# Editing a nanobody against a bacterial cytoplasmic protein

The site on this bacterial cytoplasmic protein poses a problem of mixed chemistry. An aspartate and exposed loop backbone lie among aromatic and aliphatic side chains. Covering the nonpolar surface is favorable, but any polar group buried along with it loses water and needs a new hydrogen-bond partner.

Target sequence, possibly a single domain: MLPDYIAAHKSTSNHKNTLEKDSTCGCFHCLKIVHPREITQWISDKTGPALCPFCGIDAVLGESSGYPITQNLLQQMEKYWFH

Starting nanobody: QVQLVESGGGLVQAGGSLRLSCAASGRGVRSYAMGWFRQAPGKEREIVGAISAISGYTYYADSVRGRVTISRDYAQNTVYLQMNSLKPEDTAVYYCAAFEYSGTWSYLTPGNADYWGQGTQVTVSS

Predicted structure:
Amino acid sequence: MLPDYIAAHKSTSNHKNTLEKDSTCGCFHCLKIVHPREITQWISDKTGPALCPFCGIDAVLGESSGYPITQNLLQQMEKYWFH
Amino acid sequence: QVQLVESGGGLVQAGGSLRLSCAASGRGVRSYAMGWFRQAPGKEREIVGAISAISGYTYYADSVRGRVTISRDYAQNTVYLQMNSLKPEDTAVYYCAAFEYSGTWSYLTPGNADYWGQGTQVTVSS
């Protein structure tokens, strides 16, 4: 069984339909927690992935992924995926 | 902050293949959207293709679509440009670039790149 900070990565793309309905998402590149309505750019307008409104990186995870959008999870993902 | 060094350029006959490498030192390549650009003599620097930071989505310019592939090797901290079916018009200096803010593909222009390599010459003879 993979740790959450590894397993959550698959929910960071092809997620536009669910992410737009979420109340909370987070960027695991810049560690900001934001509302999905702040997302204005997508790599694919049909499917995503979302681009973080602050850093522009495709590192956005929404609550519909089934993972809690917490600073701790985002920091663990940041360390694993970017270091 | 990242330092980029391209390699793998050289002389190749038309129809041949070549793989360019962009080795990064410092922060890892997944921290950036990475682009490959080229500049032929007397022309403006133009995008060849790009790869998104995390999801690995790729974009290719129409002039090279179907003939090139961008990939990454995380362990080597390197981005590659595989070029096949090379034509004389592919002759150029090829550059890799890193973007701290990537945006959509239209954002990935030479003026918006934060870090550049020094370039590697590719020459395709007929």
């Amino acid at each position: 069984m993979l740790p959450d900070y590894i397993a959550a990565h698959k929910s960071t793309s092809n997620h536009k339909n669910t992410l737009e309905k979420d109340s909370t998402c987070g960027c695991f590149h810049c560690l900001k927690i934001v509302h999905p309505r702040e997302i204005t750019q997508w790599i694919s307008d049909k499917t995503g992935p979302a681009l973080c409104p602050f850093c522009g990186i495709d590192a956005v995870l929404g609550e519909s992924s089934g993972y809690p959008i917490t600073q701790n999870l985002l920091q663990q993902m940041e360390k694993y995926w970017f270091h | 902050q990242v330092q980029l060094v391209e390699s793998g350029g050289g002389l190749v006959q038309a129809g041949g293949s070549l793989r360019l490498s962009c080795a990064a030192s410092g922060r890892g390549v997944r921290s950036y959207a990475m682009g490959w650009f080229r500049q032929a003599p007397g022309k403006e620097r133009e995008i060849v293709g790009a790869i998104s930071a995390i999801s690995g989505y790729t974009y290719y310019a129409d002039s090279v679509r179907g003939r090139v592939t961008i990939s990454r090797d995380y362990a080597q901290n390197t981005v590659y440009l595989q070029m096949n079916s090379l034509k004389p018009e592919d002759t150029a200096v090829y550059y890799c670039a890193a973007f701290e803010y990537s945006g959509t593909w239209s954002y990935l222009t030479p003026g918006n790149a934060d870090y550049w390599g020094q370039g590697t010459q590719v020459t395709v003879s007929s």

Numbering is sequential along each chain, with no antibody scheme applied. Residues belong to the binder unless marked as the target's. All structures and effects on binding here are computed, and none is measured.

At the start, CDR2 surrounds target D58 with hydrogen bonds, R30 in CDR1 meets target W81, and CDR3 reaches target Q41, I43 and G56. Each mutant is built on and compared with the baseline, the best design so far.

## 1. S55E+E100A

Predicted binding is sharply reduced, and no reliable pose emerges. S55 in CDR2 hydrogen-bonds to target D58 through both side chain and backbone, whereas E100 in CDR3 only grazes the target. A glutamate beside the aspartate could be repulsive, though this pair cannot separate the edits.

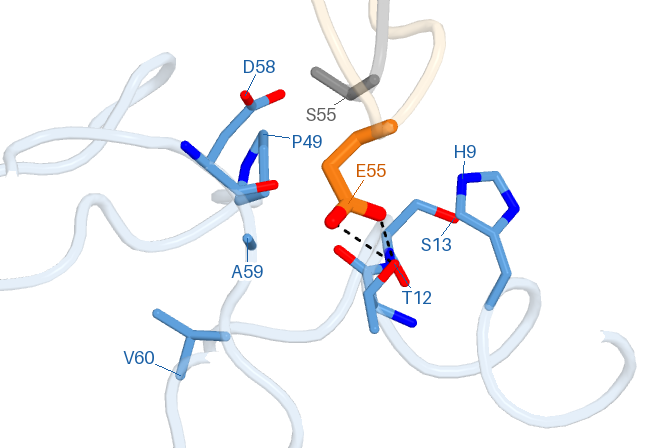
S55E near target H9, T12, S13 and D58, with the old side chain gray, the new one orange and target residues blue. These views use one predicted model apiece and draw its polar contacts as dashes; a bond that most other predictions lack is treated as absent in the text.

## 2. S52T+G103S

The mutant ranks about level with the baseline, which stays. In CDR2, T52 keeps the hydrogen bond to target D58 and adds packing on target I43. In CDR3, S103 trades glycine's backbone bond with target G56 for a bond to that aspartate. Gains and losses may cancel.

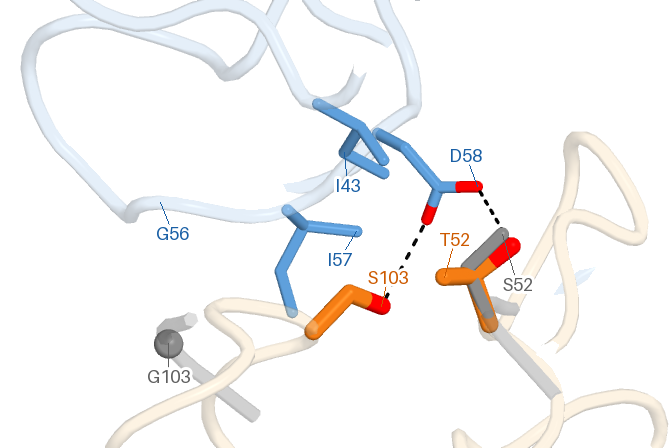
G103S and S52T near target I43, G56 and D58, with the old binder laid onto the new pose.

## 3. I54V

Predicted binding improves, and this becomes the baseline. Valine keeps isoleucine's packing on target F28, D58 and F82 and its backbone bond to the aspartate, while also touching target H9 and A59. The shorter side chain may let CDR2 settle more comfortably.

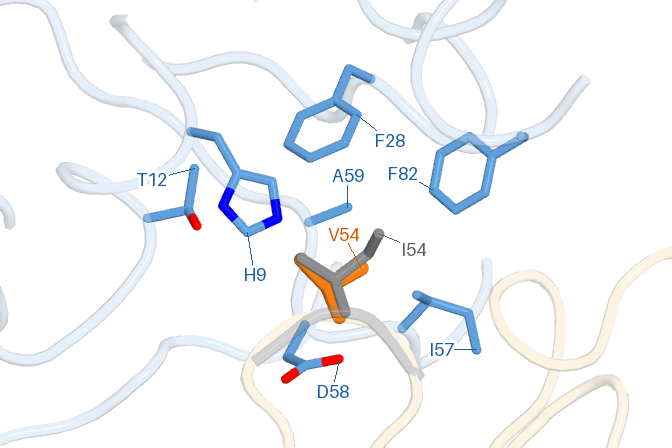
I54V among target H9, F28, D58, A59 and F82.

## 4. S31A+F99R

This pair ranks better, and both edits are carried forward. S31 in CDR1 only brushes the target, while A31 packs on target F82. Position 99 in CDR3 has no stable contact before or after. Nearby, the V54 backbone gains a bond to target H9, and S55 meets target T12 and S13. Neither edit can be credited from this mutant alone.

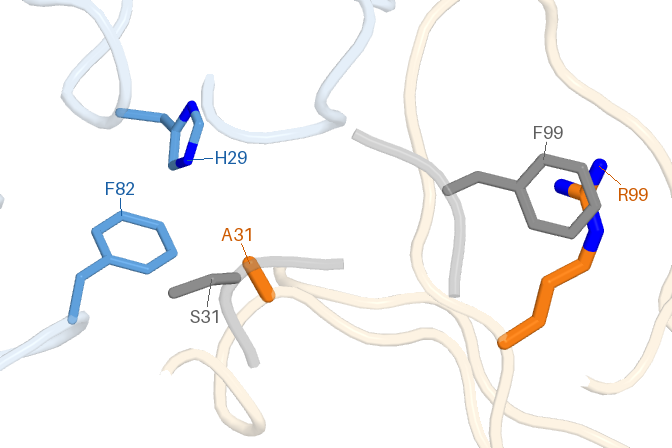
S31A and F99R, with target H29 and F82.

## 5. A31S

Predicted binding is essentially unchanged, so A31 stays. Serine packs on target F82 as alanine does. Because this reversal leaves R99 in place, it points to F99R as the source of the previous gain, through an effect that direct contacts do not explain.

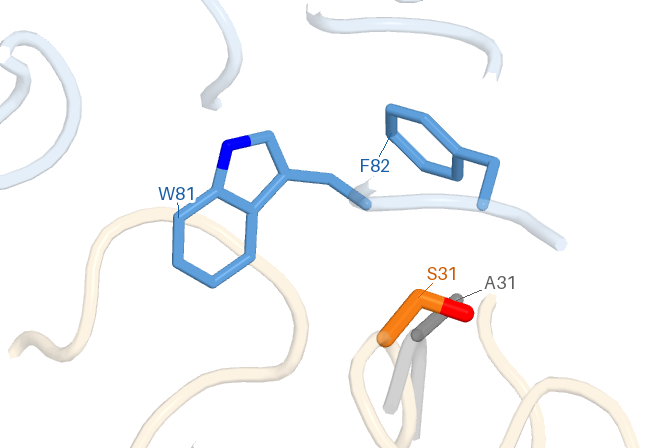
A31S beside target W81 and F82, with the old binder laid onto the new pose.

## 6. R30V+Y57I

The mutant ranks far worse, and its pose shifts. R30 hydrogen-bonds to the backbone of target Y80 and H83, which a valine side chain cannot do; V30 keeps only the packing on target F82. In CDR2, Y57 spans target I43, S44 and P49, while isoleucine reaches only the proline. Either loss could matter.

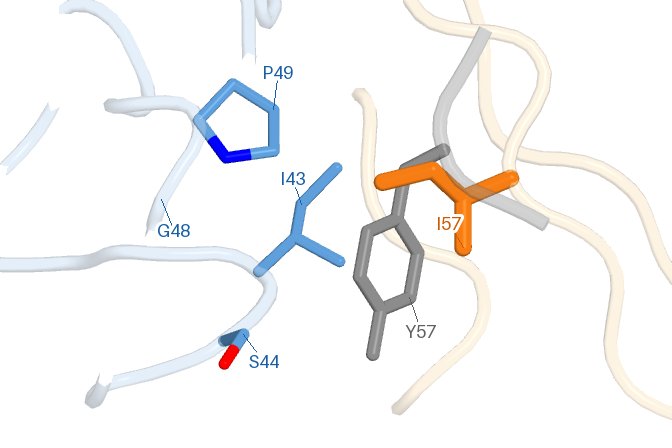
Y57I near target I43, S44, G48 and P49.

## 7. G103V

This edit greatly reduces predicted binding. Glycine lightly touches target C55 and G56, and valine only skims target I43 and L51. Meanwhile, Y101 loses its bond to the backbone of target G56. Since serine was tolerated in mutant 2, a branched side chain may be what disturbs this part of CDR3.

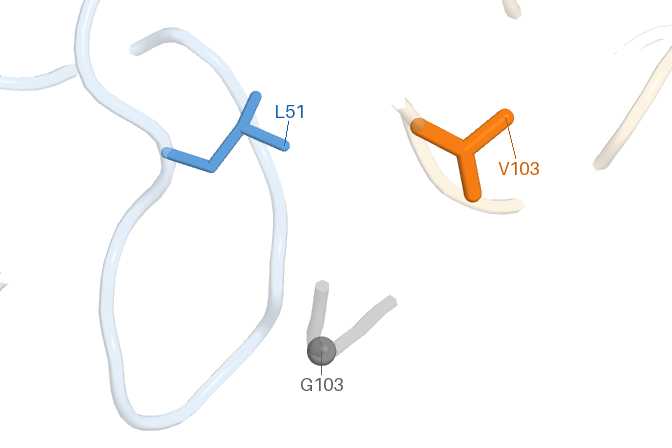
G103V near target L51, with the old binder laid onto the new pose.

## 8. S55G

Glycine here ranks worse. Serine packs against target T12, S13 and P49 and hydrogen-bonds to target D58, while G55 keeps only a faint contact with the aspartate. The small hydroxyl side chain appears to supply both fit and a partner for the carboxylate.

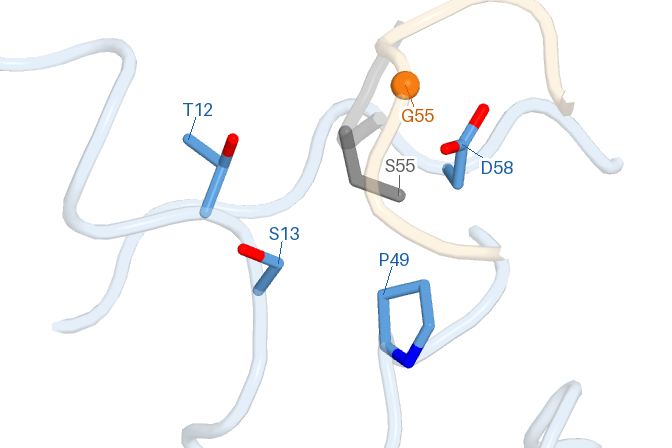
S55G among target T12, S13, P49 and D58.

## 9. Y57H

Predicted binding is reduced. Histidine still packs on target I43 and P49 but loses target S44, and Y101 lets go of target G56. Tyrosine's larger ring probably covers this patch better, which would also fit the shorter reach of isoleucine in mutant 6.

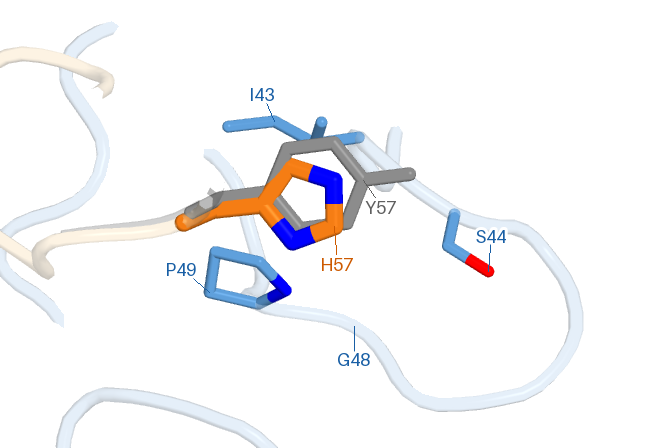
Y57H beside target I43, S44 and P49.

## 10. V54G

The mutant ranks better and replaces the baseline. Valine's packing on target F28, I57, D58, A59 and F82 disappears, yet the backbone bonds to target H9 and D58 remain. The contacts alone do not explain the gain. The trend from isoleucine to valine to glycine suggests that less bulk lets the backbone sit more easily against the target.

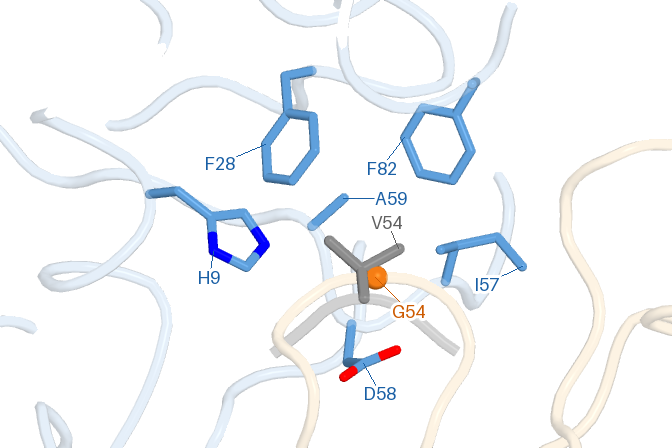
V54G among target H9, F28, D58 and F82.

## 11. S55N+G103Y

Predicted binding drops steeply, with no dependable pose to inspect. In the baseline, S55 packs on target T12 and P49 and bonds to target D58, while G103 just grazes target C55. Both edits add bulk at positions already shown to be sensitive, so either could be responsible.

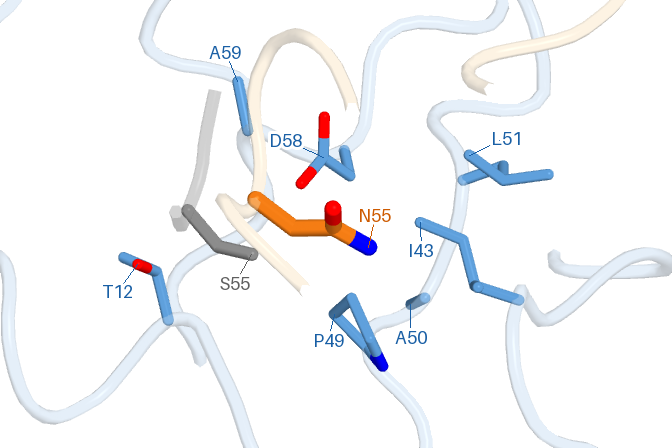
S55N near target T12, P49 and D58, with the mutant laid onto the earlier design's pose.

## 12. S55E

On its own, this edit ranks far worse and again yields no trustworthy pose. It is therefore sufficient on this baseline and probably accounts for mutant 1. Glutamate likely crowds the space that serine fills, replacing a hydrogen-bond donor with a negative charge next to target D58.

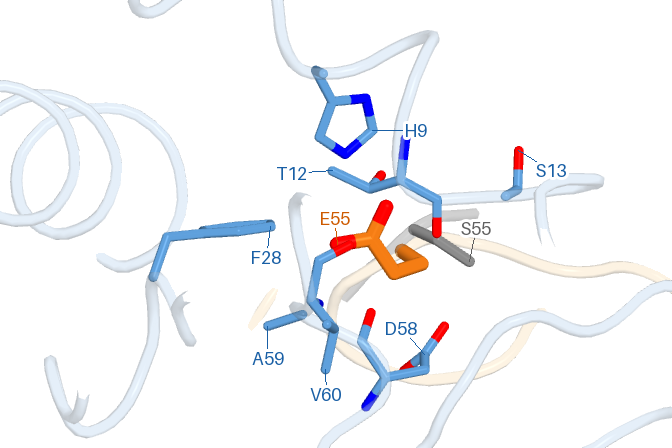
S55E near target H9, S13 and D58, with the mutant laid onto the earlier design's pose.

## 13. S52A+W105I

Predicted binding is improved, and both edits join the baseline. A52 gives up serine's bond to target D58. In CDR3, W105 packs on target I43 and L51, while I105 has no lasting contact. New hydrogen bonds appear elsewhere: the A53 backbone to target D58, and R30 and S106 to the backbone of target Y80 and G56, respectively. The loops may be reseating, but the edits' separate contributions are unknown.

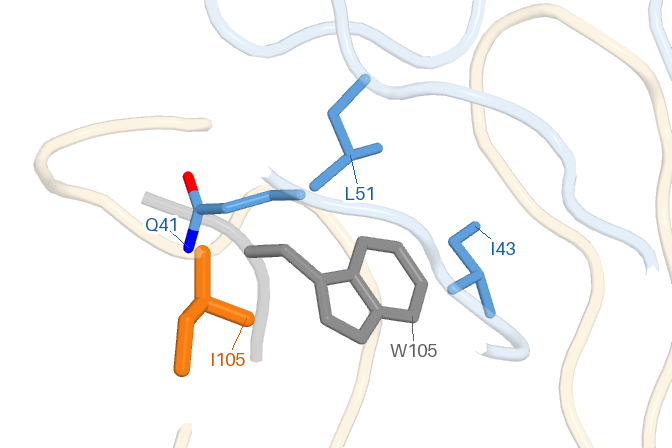
W105I near target Q41, I43 and L51.

## 14. A31S

On the new baseline, the reversal again leaves predicted binding about unchanged, and A31 is kept. Serine retains the packing on target F82 and adds a bond to target H29, while Y101 moves from target C55 and G56 toward that histidine. The extra bond brings no evident net benefit.

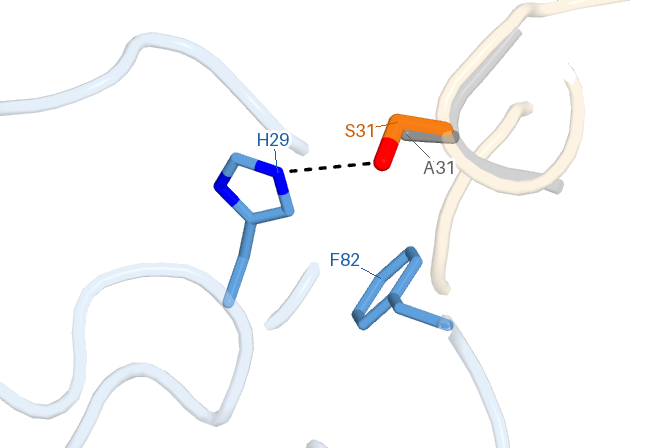
A31S beside target H29 and F82.

## 15. A53R+Y107L

The pair ranks much worse. R53 in CDR2 packs on target F82 but loses alanine's backbone bond to target D58, and A31 loses its own contact with that phenylalanine. In CDR3, Y107 packs on target I43 and L51, whereas leucine only brushes the former. Both changes are plausible causes.

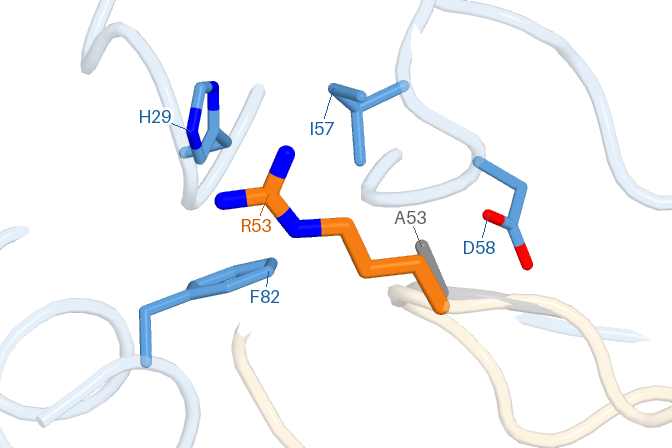
A53R among target H29, I57, D58 and F82.

## 16. A53R+Y59I

Here too, predicted binding is strongly reduced. Position 59 in CDR2 makes only slight contact with target I43 as either residue. R53 again trades the backbone bond to target D58 for packing on target F82. The repeat implicates arginine, whose bulk may outweigh any attraction to the aspartate, although it is never tested alone.

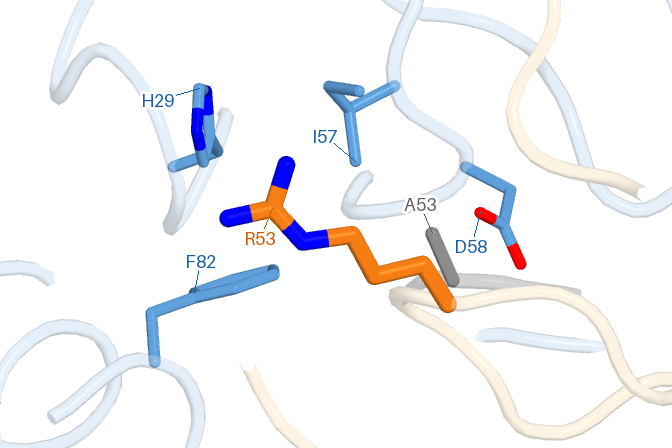
A53R with target H29, I57, D58 and F82.

## 17. S55N

Asparagine ranks far worse, leaving no credible pose. Serine's packing on target T12 and P49 and its bonds to target D58 seem hard to reproduce, even with an uncharged donor. Together with glutamate and glycine, this suggests a strict requirement for size and hydrogen-bond geometry. The edit could also explain mutant 11 without G103Y.

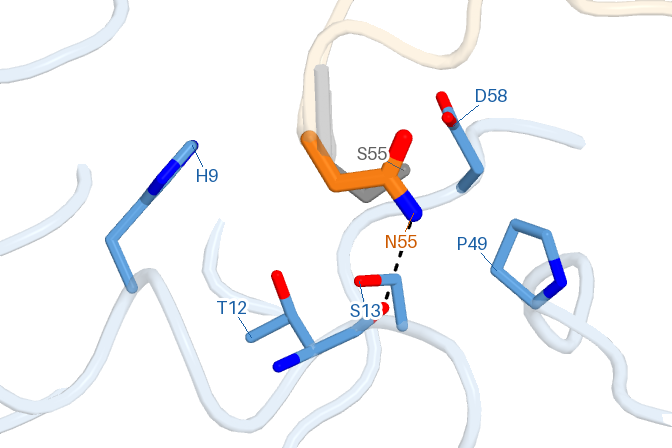
S55N among target T12, S13, P49 and D58.

## 18. Y107D

Predicted binding is reduced. Tyrosine's packing on target I43 and L51 gives way to no sustained contact, and S106 loses its bond to the backbone of target G56. A short, charged side chain is probably a poor cover for this nonpolar patch, which leucine also fails to span in mutant 15.

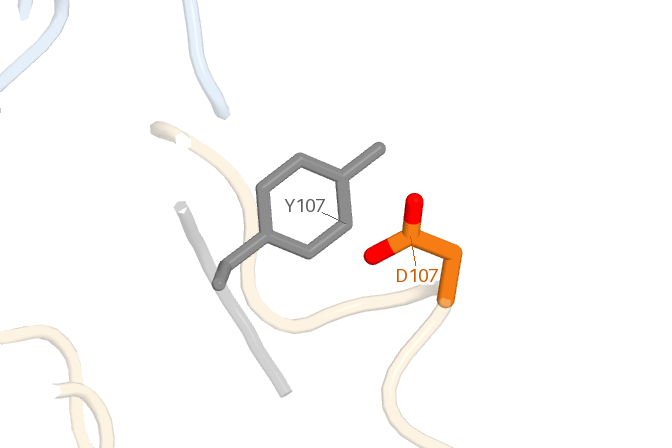
Y107D, with the old binder laid onto the new pose and no target residue close enough to be drawn.

## What this target wants from a binder

The best design is mutant 13, carrying S31A+S52A+I54G+F99R+W105I relative to the start. It ranks far better than the starting nanobody, and its interface is predicted with confidence.

Final sequence: QVQLVESGGGLVQAGGSLRLSCAASGRGVRAYAMGWFRQAPGKEREIVGAIAAGSGYTYYADSVRGRVTISRDYAQNTVYLQMNSLKPEDTAVYYCAAREYSGTISYLTPGNADYWGQGTQVTVSS

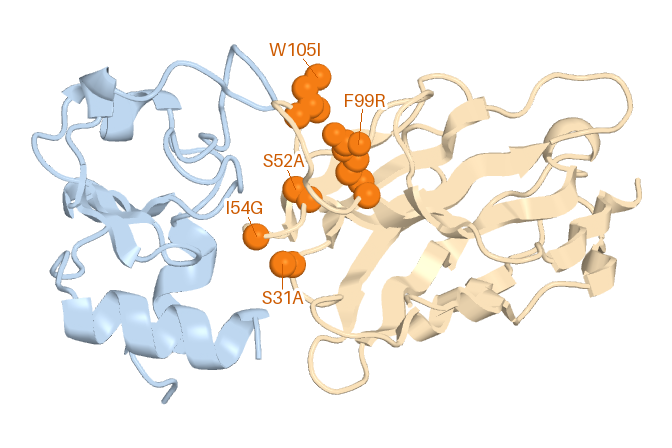
The whole final complex, with the target pale blue, the binder pale orange and side chains that differ from the start as orange spheres.

The predictions favor a compact CDR2 wrapped around target D58. A53, G54 and S55 offer it backbone hydrogen bonds, the serine adds its hydroxyl, and G54 also bonds to target H9. Position 54 does best with no side chain, while position 55 does best as serine.

Around this polar center, the predictions favor tyrosines on nonpolar surface: Y57 on target I43 and P49, and Y107 on target I43 and L51. Y101 and S106 engage the target loop around G56, and framework Y74 rests on target W81, though these positions are untested. In CDR1, R30 bonds to the backbone of target Y80, and either alanine or serine at 31 suits target F82. R99 appears helpful without steady contact, and A52 and I105 are supported only as a pair.

The predictions argue against replacing S55, placing valine at 103, or swapping the tyrosines at 57 and 107 for smaller, more polar residues. Arginine at 53 is also suspect. On this target, extra side-chain packing seems to count for less than leaving the backbone room to make its hydrogen bonds.